Biochemist: The target is a helix-turn-helix transcriptional regulator from Eubacteriales: MQYIETHYGEPVSLEVLSRSANISKSECLRCFKAALQTTPYQYLTGYRLSKAAALLENTDLPITQVADRVGFSQLSHFGKQFKEKTGITPSQYRKKSCGSCF

The starting nanobody, numbered sequentially along its chain, is: QVQLVESGGGVVQAGGSLRLSCAASGSLSDVNIVAWYRQAPGNVRRLVAAIDLIFNNINYEDSVRGRFTISRDNAENTVSLQMNSLKPEDTAIYYCNVMRIDPSTGEIVSSWGQGTQVTVSS

A model of the two together, with the target as the first chain:
């Protein structure tokens, strides 16, 4: 049941159901996967990392708060994923002050 | 929440062209994906084309690849589907769809337009 809450926003889920009565939650997820040709998890991770990069560039939030704000529950996972995506650590990324790194 | 209005549908001869537009009531700046779907009578709604506004990836259903082009106009806050070399099998109701993802929670919010009819006569 947690899965349902993470996939639908409170006010929009009712609107979606009323407008698309023949579209179930599983059909919505299938459409999402078809449109992206990737898993929801991998897409979300990449999106979170892009938002994290923007926070590192534009704020002085501690690295732990950046990770938390974009939805990583574990800092080590954030650091590993960020480095895999960008080639450098979050701290190194902030120090470079590079707005075009992503 | 985003409200969507499709336009540009109509009746066209085979081999002709149409341009569909999807206008958003709010900014598309926080939208992840805009897609066009179509539903022929008696069939399920199927993806036609999608554009990922975050990473700029574009995906087309194989039967429309090379004939249809999805594009975004940031100044007009619209997404369009240019449909060339239309065939009778392209006849369907075309729907615009947007998906927004909250990065902090992972919640997916999806909105659909009401659809626009495209009819291709032979």
């Amino acid at each position: 049941m947690q899965y349902i809450e993470t996939h639908y926003g409170e006010p929009v889920s009712l609107e979606v159901l009323s407008r698309s009565a023949n579209i179930s939650k599983s059909e919505c997820l299938r459409c999402f996967k078809a449109a992206l040709q990737t898993t929801p998890y991998q897409y979300l991770t990449g999106y979170r990392l892009s938002k994290a990069a923007a926070l590192l560039e534009n704020t002085d939030l501690p690295i732990t708060q950046v990770a938390d704000r974009v939805g990583f529950s574990q800092l080590s996972h954030f650091g590993k994923q960020f480095k895999e995506k960008t080639g450098i650590t979050p701290s190194q990324y902030r120090k470079k002050s590079c707005g075009s790194c992503f | 929440q985003v409200q969507l209005v499709e336009s540009g549908g109509g009746v066209v001869q085979a081999g002709g062209s149409l341009r569909l537009s999807c206008a958003a009531s709010g900014s598309l700046s926080d939208v992840n994906i805009v897609a066009w779907y179509r539903q022929a009578p008696g069939n399920v709604r199927r993806l036609v084309a999608a554009i990922d506004l975050i990473f700029n990836n574009i995906n087309y259903e194989d039967s429309v690849r090379g004939r249809f082009t999805i594009s975004r106009d940031n100044a007009e806050n619209t997404v369009s589907l240019q449909m060339n070399s239309l065939k009778p099998e392209d006849t369907a109701i075309y729907y615009c769809n947007v998906m927004r993802i909250d990065p902090s929670t992972g919640e997916i919010v999806s909105s659909w337009g009401q659809g626009t009819q495209v009819t291709v006569s032979s």

Structural biologist: Every structure and outcome here is computed, not measured.

Biochemist: What happens with valine in place of the nanobody's Ile101 and arginine in place of Ser104, both in CDR3?

Structural biologist: The variant ranks better and becomes the reference for further mutations. Val101 keeps isoleucine's contacts with target Phe32, Tyr43 and Tyr47. Where serine only grazed the target, Arg104 forms a salt bridge with its Asp68 and hydrogen bonds with its Asp68 and Arg48. Those plausibly help, but the pose shifts and neither mutation is tested alone.

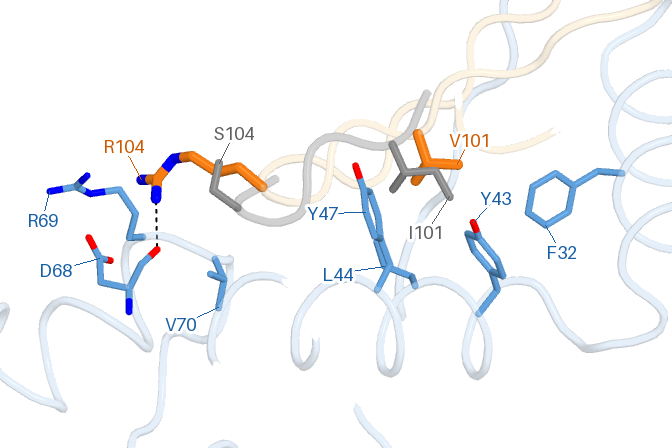
Valine in place of Ile101 and arginine in place of Ser104 near target Tyr43 and Asp68, with old side chains gray, new ones orange and target residues blue. Dashes in these pictures mark polar contacts in a single prediction; the description keeps to bonds found in a majority of the models.

Biochemist: And leucine in place of Phe55 in CDR2, with glycine in place of Ser111 in CDR3?

Structural biologist: Computed binding goes down sharply. Phe55 lies against target Tyr43, Gly46 and Tyr47, whereas leucine finds no lasting contact, and the pose moves. Losing the aromatic packing is a likely cause, though glycine could also loosen CDR3.

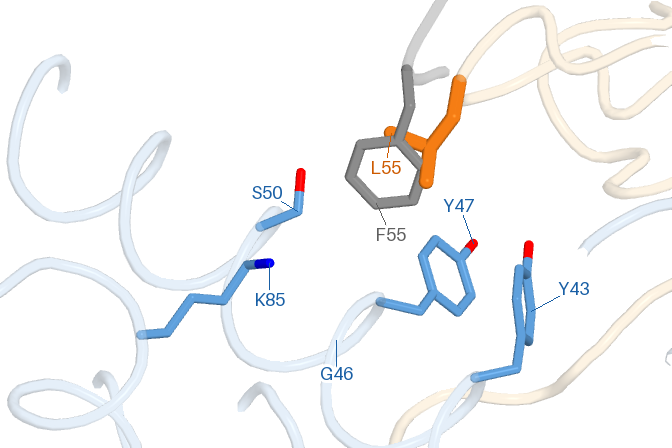
Leucine in place of Phe55, with target Tyr43, Gly46 and Tyr47.

Biochemist: What about methionine in place of Ser110, in CDR3?

Structural biologist: It ranks better and is carried forward. Serine hardly engaged the target. In a shifted pose, Met110 rests against target Leu14 and pairs its backbone with target Glu15 and Leu17, while the nanobody's Gly106 pairs with target Ser13. The hydrophobic side chain may help seat CDR3 along this strand.

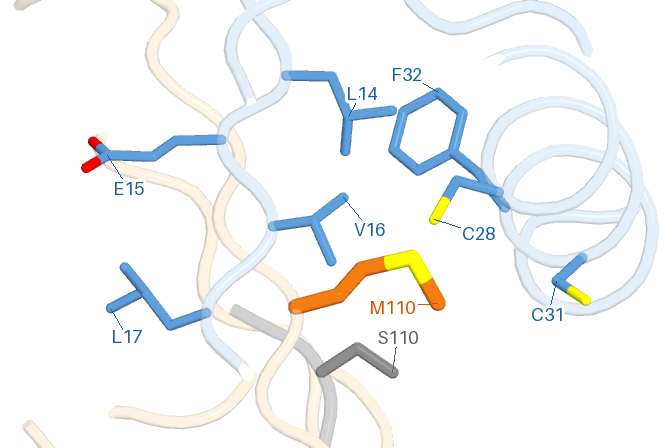
Methionine in place of Ser110, with target Leu14, Glu15 and Leu17.

Biochemist: Glycine in place of Asn57 in CDR2, plus methionine in place of Ser111?

Structural biologist: The ranking is about level, so the reference stays. Position 57 makes no lasting contact either way. Met111 settles against target Leu17, which serine only brushed, but the nanobody's Met110 loses target Leu14, perhaps offsetting that.

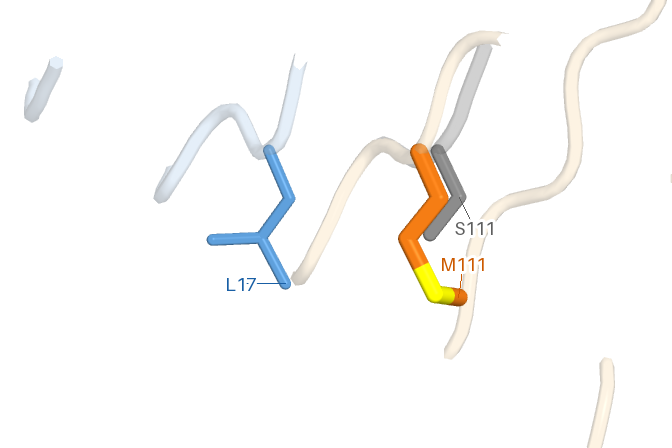
Methionine in place of Ser111, with target Leu17.

Biochemist: How about valine in place of Ile33 in CDR1 and arginine in place of Glu107 in CDR3?

Structural biologist: Computed binding goes up, making this the reference. Glu107 sat near the target's likewise negative Glu15, and arginine turns that repulsion into a salt bridge. Val33 keeps target Leu36 but gives up target Tyr43, which the nanobody's Met99 now touches. Charge reversal seems the likelier explanation, although it isn't isolated.

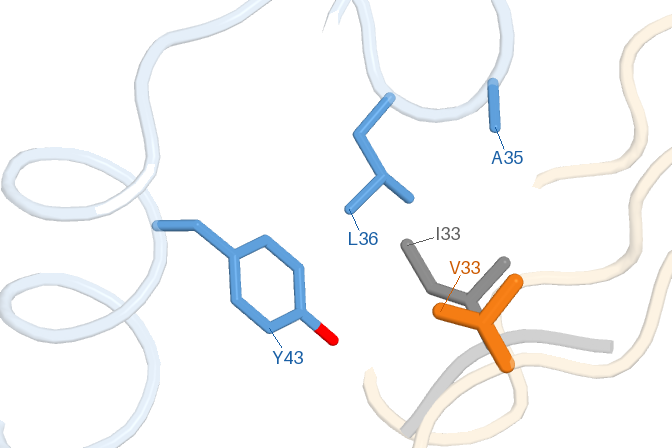
Valine in place of Ile33, with target Leu36 and Tyr43.

Biochemist: What does methionine in place of Gly106 do?

Structural biologist: It ranks worse. The backbone bond to target Ser13 survives, and methionine adds contacts with target Val12, Leu44 and Arg48. Those don't explain the decline; possibly the loop needs glycine's conformational freedom.

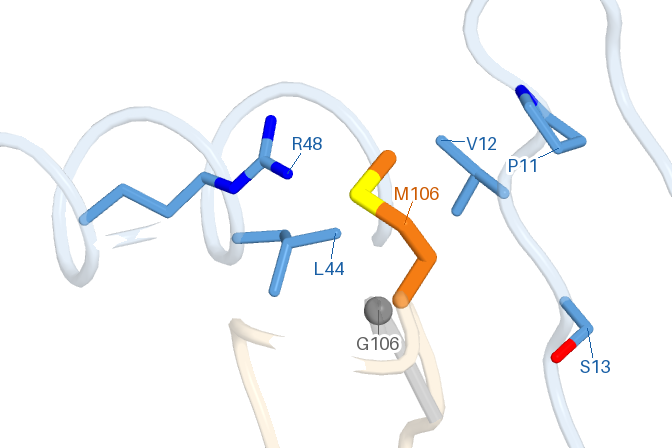
Methionine in place of Gly106, with target Val12, Leu44 and Arg48.

Biochemist: And glutamate in place of Arg104, with isoleucine in place of Ser111?

Structural biologist: Computed binding is essentially unchanged, and neither is kept. Glutamate loses the salt bridge and hydrogen bond to target Asp68, while Ile111 gains packing against target Leu17. Either the effects cancel or the bridge matters less than it appears to.

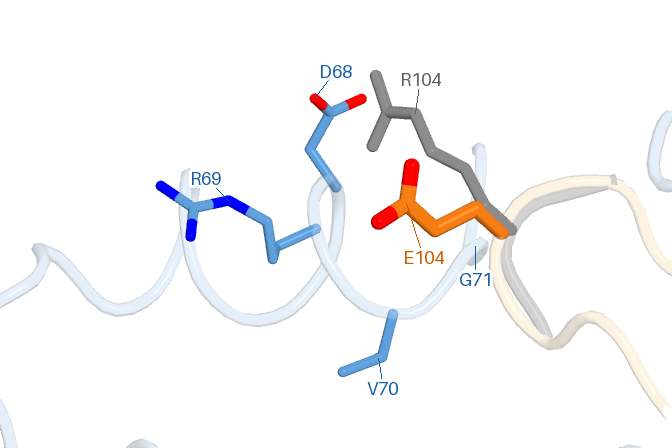
Glutamate in place of Arg104, with target Asp68 and Arg69.

Biochemist: Isoleucine in place of Gly106?

Structural biologist: That ranks worse than the reference. Isoleucine retains the backbone pairing with target Ser13 and reaches target Pro11, Val12 and Leu44. Again extra contact brings no benefit, which fits a loop that prefers glycine.

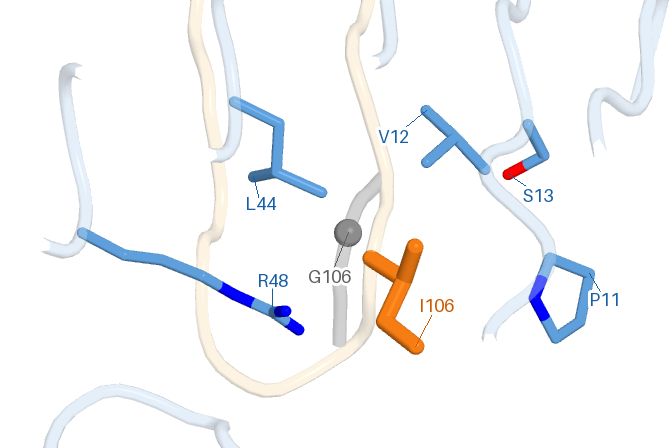
Isoleucine in place of Gly106, with target Pro11, Val12 and Leu44.

Biochemist: How does valine in place of Pro103, in CDR3, fare?

Structural biologist: It ranks about the same, so proline stays. Both touch target Tyr47 and Lys51 and bond through their backbone to target Arg48. Valine adds packing against the target's Arg48 and Val70, without evident reward.

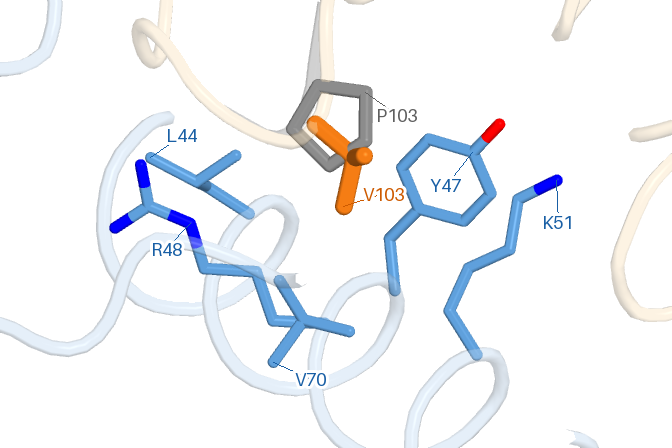
Valine in place of Pro103, with target Tyr47, Arg48, Lys51 and Val70.

Biochemist: What about histidine in place of Phe55 and leucine in place of Ile108, in CDR3?

Structural biologist: Computed binding goes down. Leu108 reproduces isoleucine's backbone pairing and its contacts with target Leu14, Phe32 and Pro40. His55 holds target Tyr43 but loses Gly46. The smaller, more polar ring may suit that helix less well, though leucine's shape could contribute.

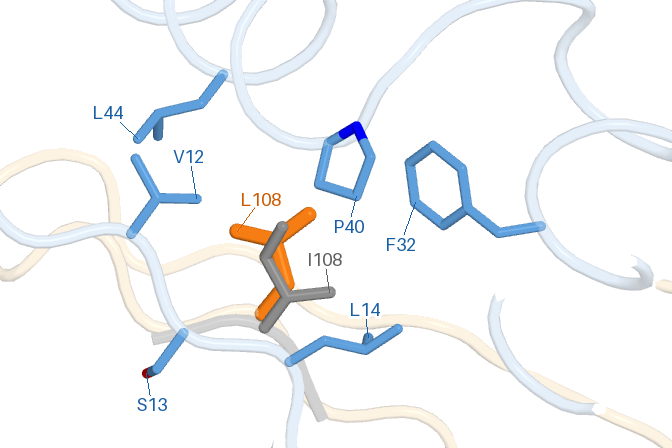
Leucine in place of Ile108, with target Leu14, Phe32 and Pro40.

Biochemist: Valine in place of Met99, in CDR3?

Structural biologist: The ranking hardly moves, and methionine stays. It touches target Phe32, Leu36 and Tyr43, whereas the shorter valine only skims Phe32. New contacts elsewhere, including the nanobody's Met110 against target Cys28 and Phe32, may compensate.

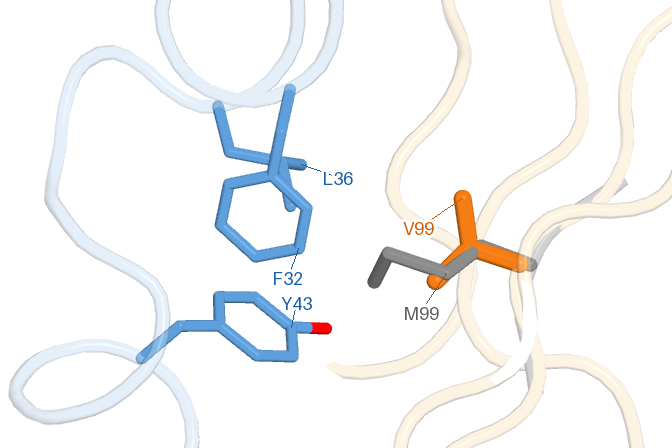
Valine in place of Met99, with target Phe32, Leu36 and Tyr43.

Biochemist: And tyrosine in place of Ile54, in CDR2?

Structural biologist: Computed binding holds roughly steady, leaving the reference unchanged. Tyrosine keeps the contact with target Tyr47 and adds a hydrogen bond to target Ser50. However, the nanobody's Phe55 loses target Gly46 and its Met99 loses target Tyr43, so this may be an even trade.

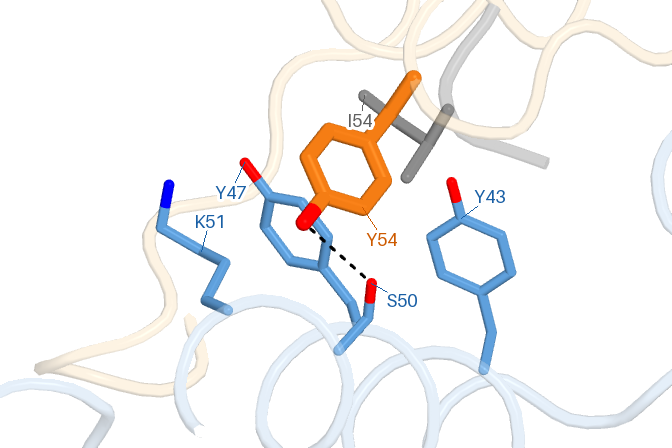
Tyrosine in place of Ile54, with target Tyr47 and Ser50.

Biochemist: What of leucine in place of Gly106, together with tryptophan in place of Val109?

Structural biologist: The pair ranks worse. Leu106 adds contacts with target Glu10, Pro11, Leu44 and Arg48, while Trp109 lies against target Glu15 instead of Leu17. Losing glycine fits the earlier declines, but losing valine's hydrophobic contact could also cost something.

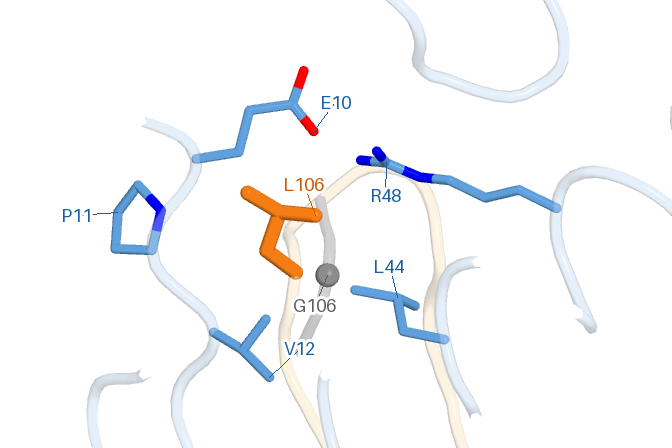
Leucine in place of Gly106, with target Glu10, Pro11, Leu44 and Arg48.

Biochemist: Arginine in place of Ile108?

Structural biologist: This ranks far worse. Arginine keeps the backbone pairing with target Ser13 and Glu15, but brings a charge to the hydrophobic patch of target Leu14, Phe32 and Pro40, where shedding water is probably costly. The nanobody's Gly106 also loses its bond to target Ser13.

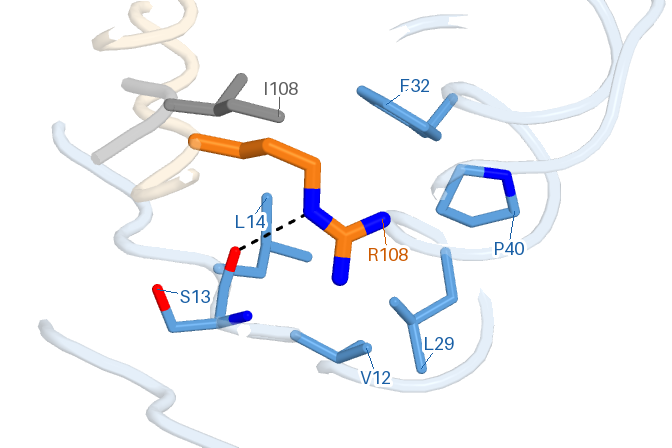
Arginine in place of Ile108, with target Ser13, Leu14, Phe32 and Pro40.

Biochemist: How about isoleucine in place of Pro103 and lysine in place of Arg104?

Structural biologist: They rank about even with the reference and aren't adopted. Lysine preserves the salt bridge to target Asp68, as its positive charge would suggest. Isoleucine, like valine earlier, adds packing against target Arg48 and Val70.

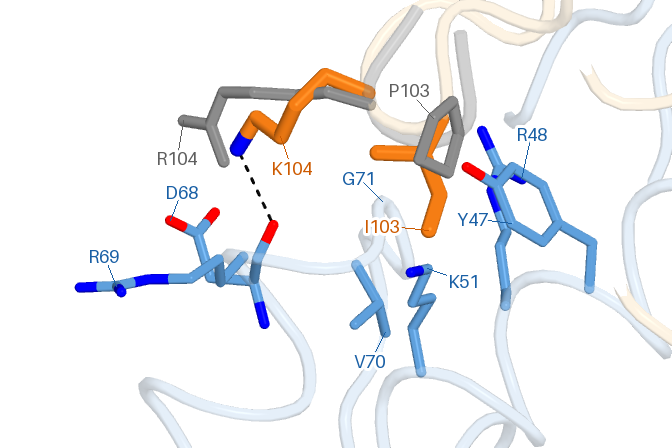
Isoleucine in place of Pro103 and lysine in place of Arg104, with target Arg48, Asp68 and Val70.

Biochemist: And isoleucine in place of Ala50 in CDR2, with methionine in place of Val109?

Structural biologist: Computed binding goes down a long way. Ile50 still touches target Ala35, but the nanobody's framework residues Tyr37 and Val44 lose target Cys31 and Arg30, respectively. Met109 meets target Tyr3 instead of Leu17. Bulk at position 50 may push the helix away, though either mutation could be responsible.

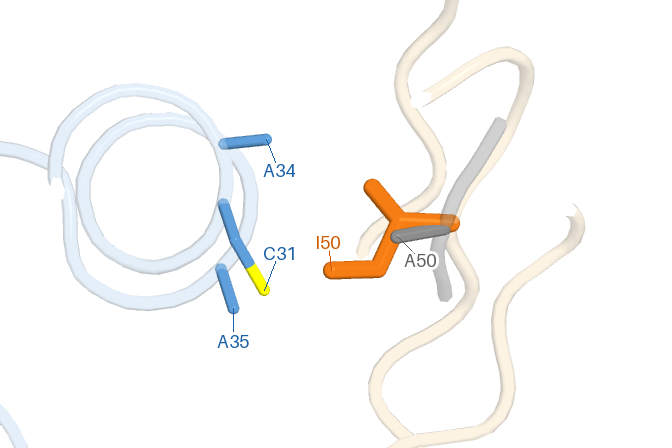
Isoleucine in place of Ala50, with target Cys31, Ala34 and Ala35 and the old nanobody laid onto the new pose.

Biochemist: Lysine in place of Arg104, with glutamate in place of Ser111?

Structural biologist: The variant ranks about the same, so the reference stands. Lysine again maintains arginine's bonds to target Asp68. Glu111 leans on target Leu17, as methionine and isoleucine did in variants that also brought no gain.

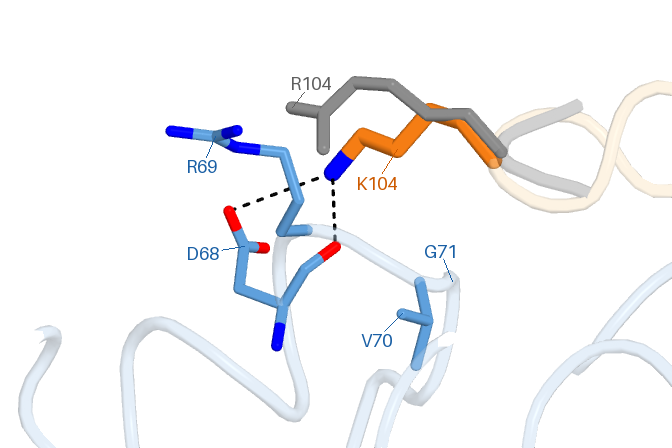
Lysine in place of Arg104, with target Asp68 and Arg69.

Biochemist: Which design comes out best overall?

Structural biologist: The one carrying Val33, Val101, Arg104, Arg107 and Met110. It ranks far better than the start, and its interface is confidently predicted: QVQLVESGGGVVQAGGSLRLSCAASGSLSDVNVVAWYRQAPGNVRRLVAAIDLIFNNINYEDSVRGRFTISRDNAENTVSLQMNSLKPEDTAIYYCNVMRVDPRTGRIVMSWGQGTQVTVSS

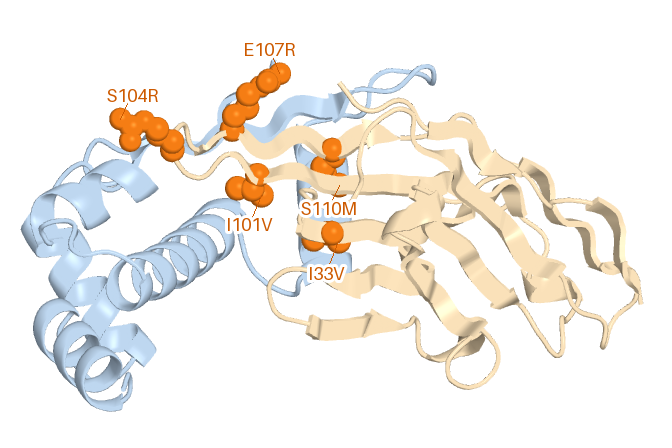
The final complex, with the target pale blue, the nanobody pale orange and side chains that differ from the start as orange spheres.

Biochemist: So what does this target want from a binder?

Structural biologist: The predictions favor a CDR3 that pairs its backbone with the target strand from Ser13 to Leu17. Along that stretch of nanobody, they favor glycine at 106, hydrophobic Ile108 and Met110 against target Leu14, and probably a positive charge at 107 facing target Glu15. Against the target's helices, they appear to favor phenylalanine at nanobody position 55 and a small residue at 50, though that evidence comes from paired mutations.

Arginine or lysine at nanobody position 104 reaches target Asp68 but may be dispensable, and positions 54, 99, 103 and 111 accept some variation without gain. Avoid bulk at 106 and arginine at 108, be cautious about enlarging Ala50 or Val109, and don't assume that extra contacts raise predicted affinity.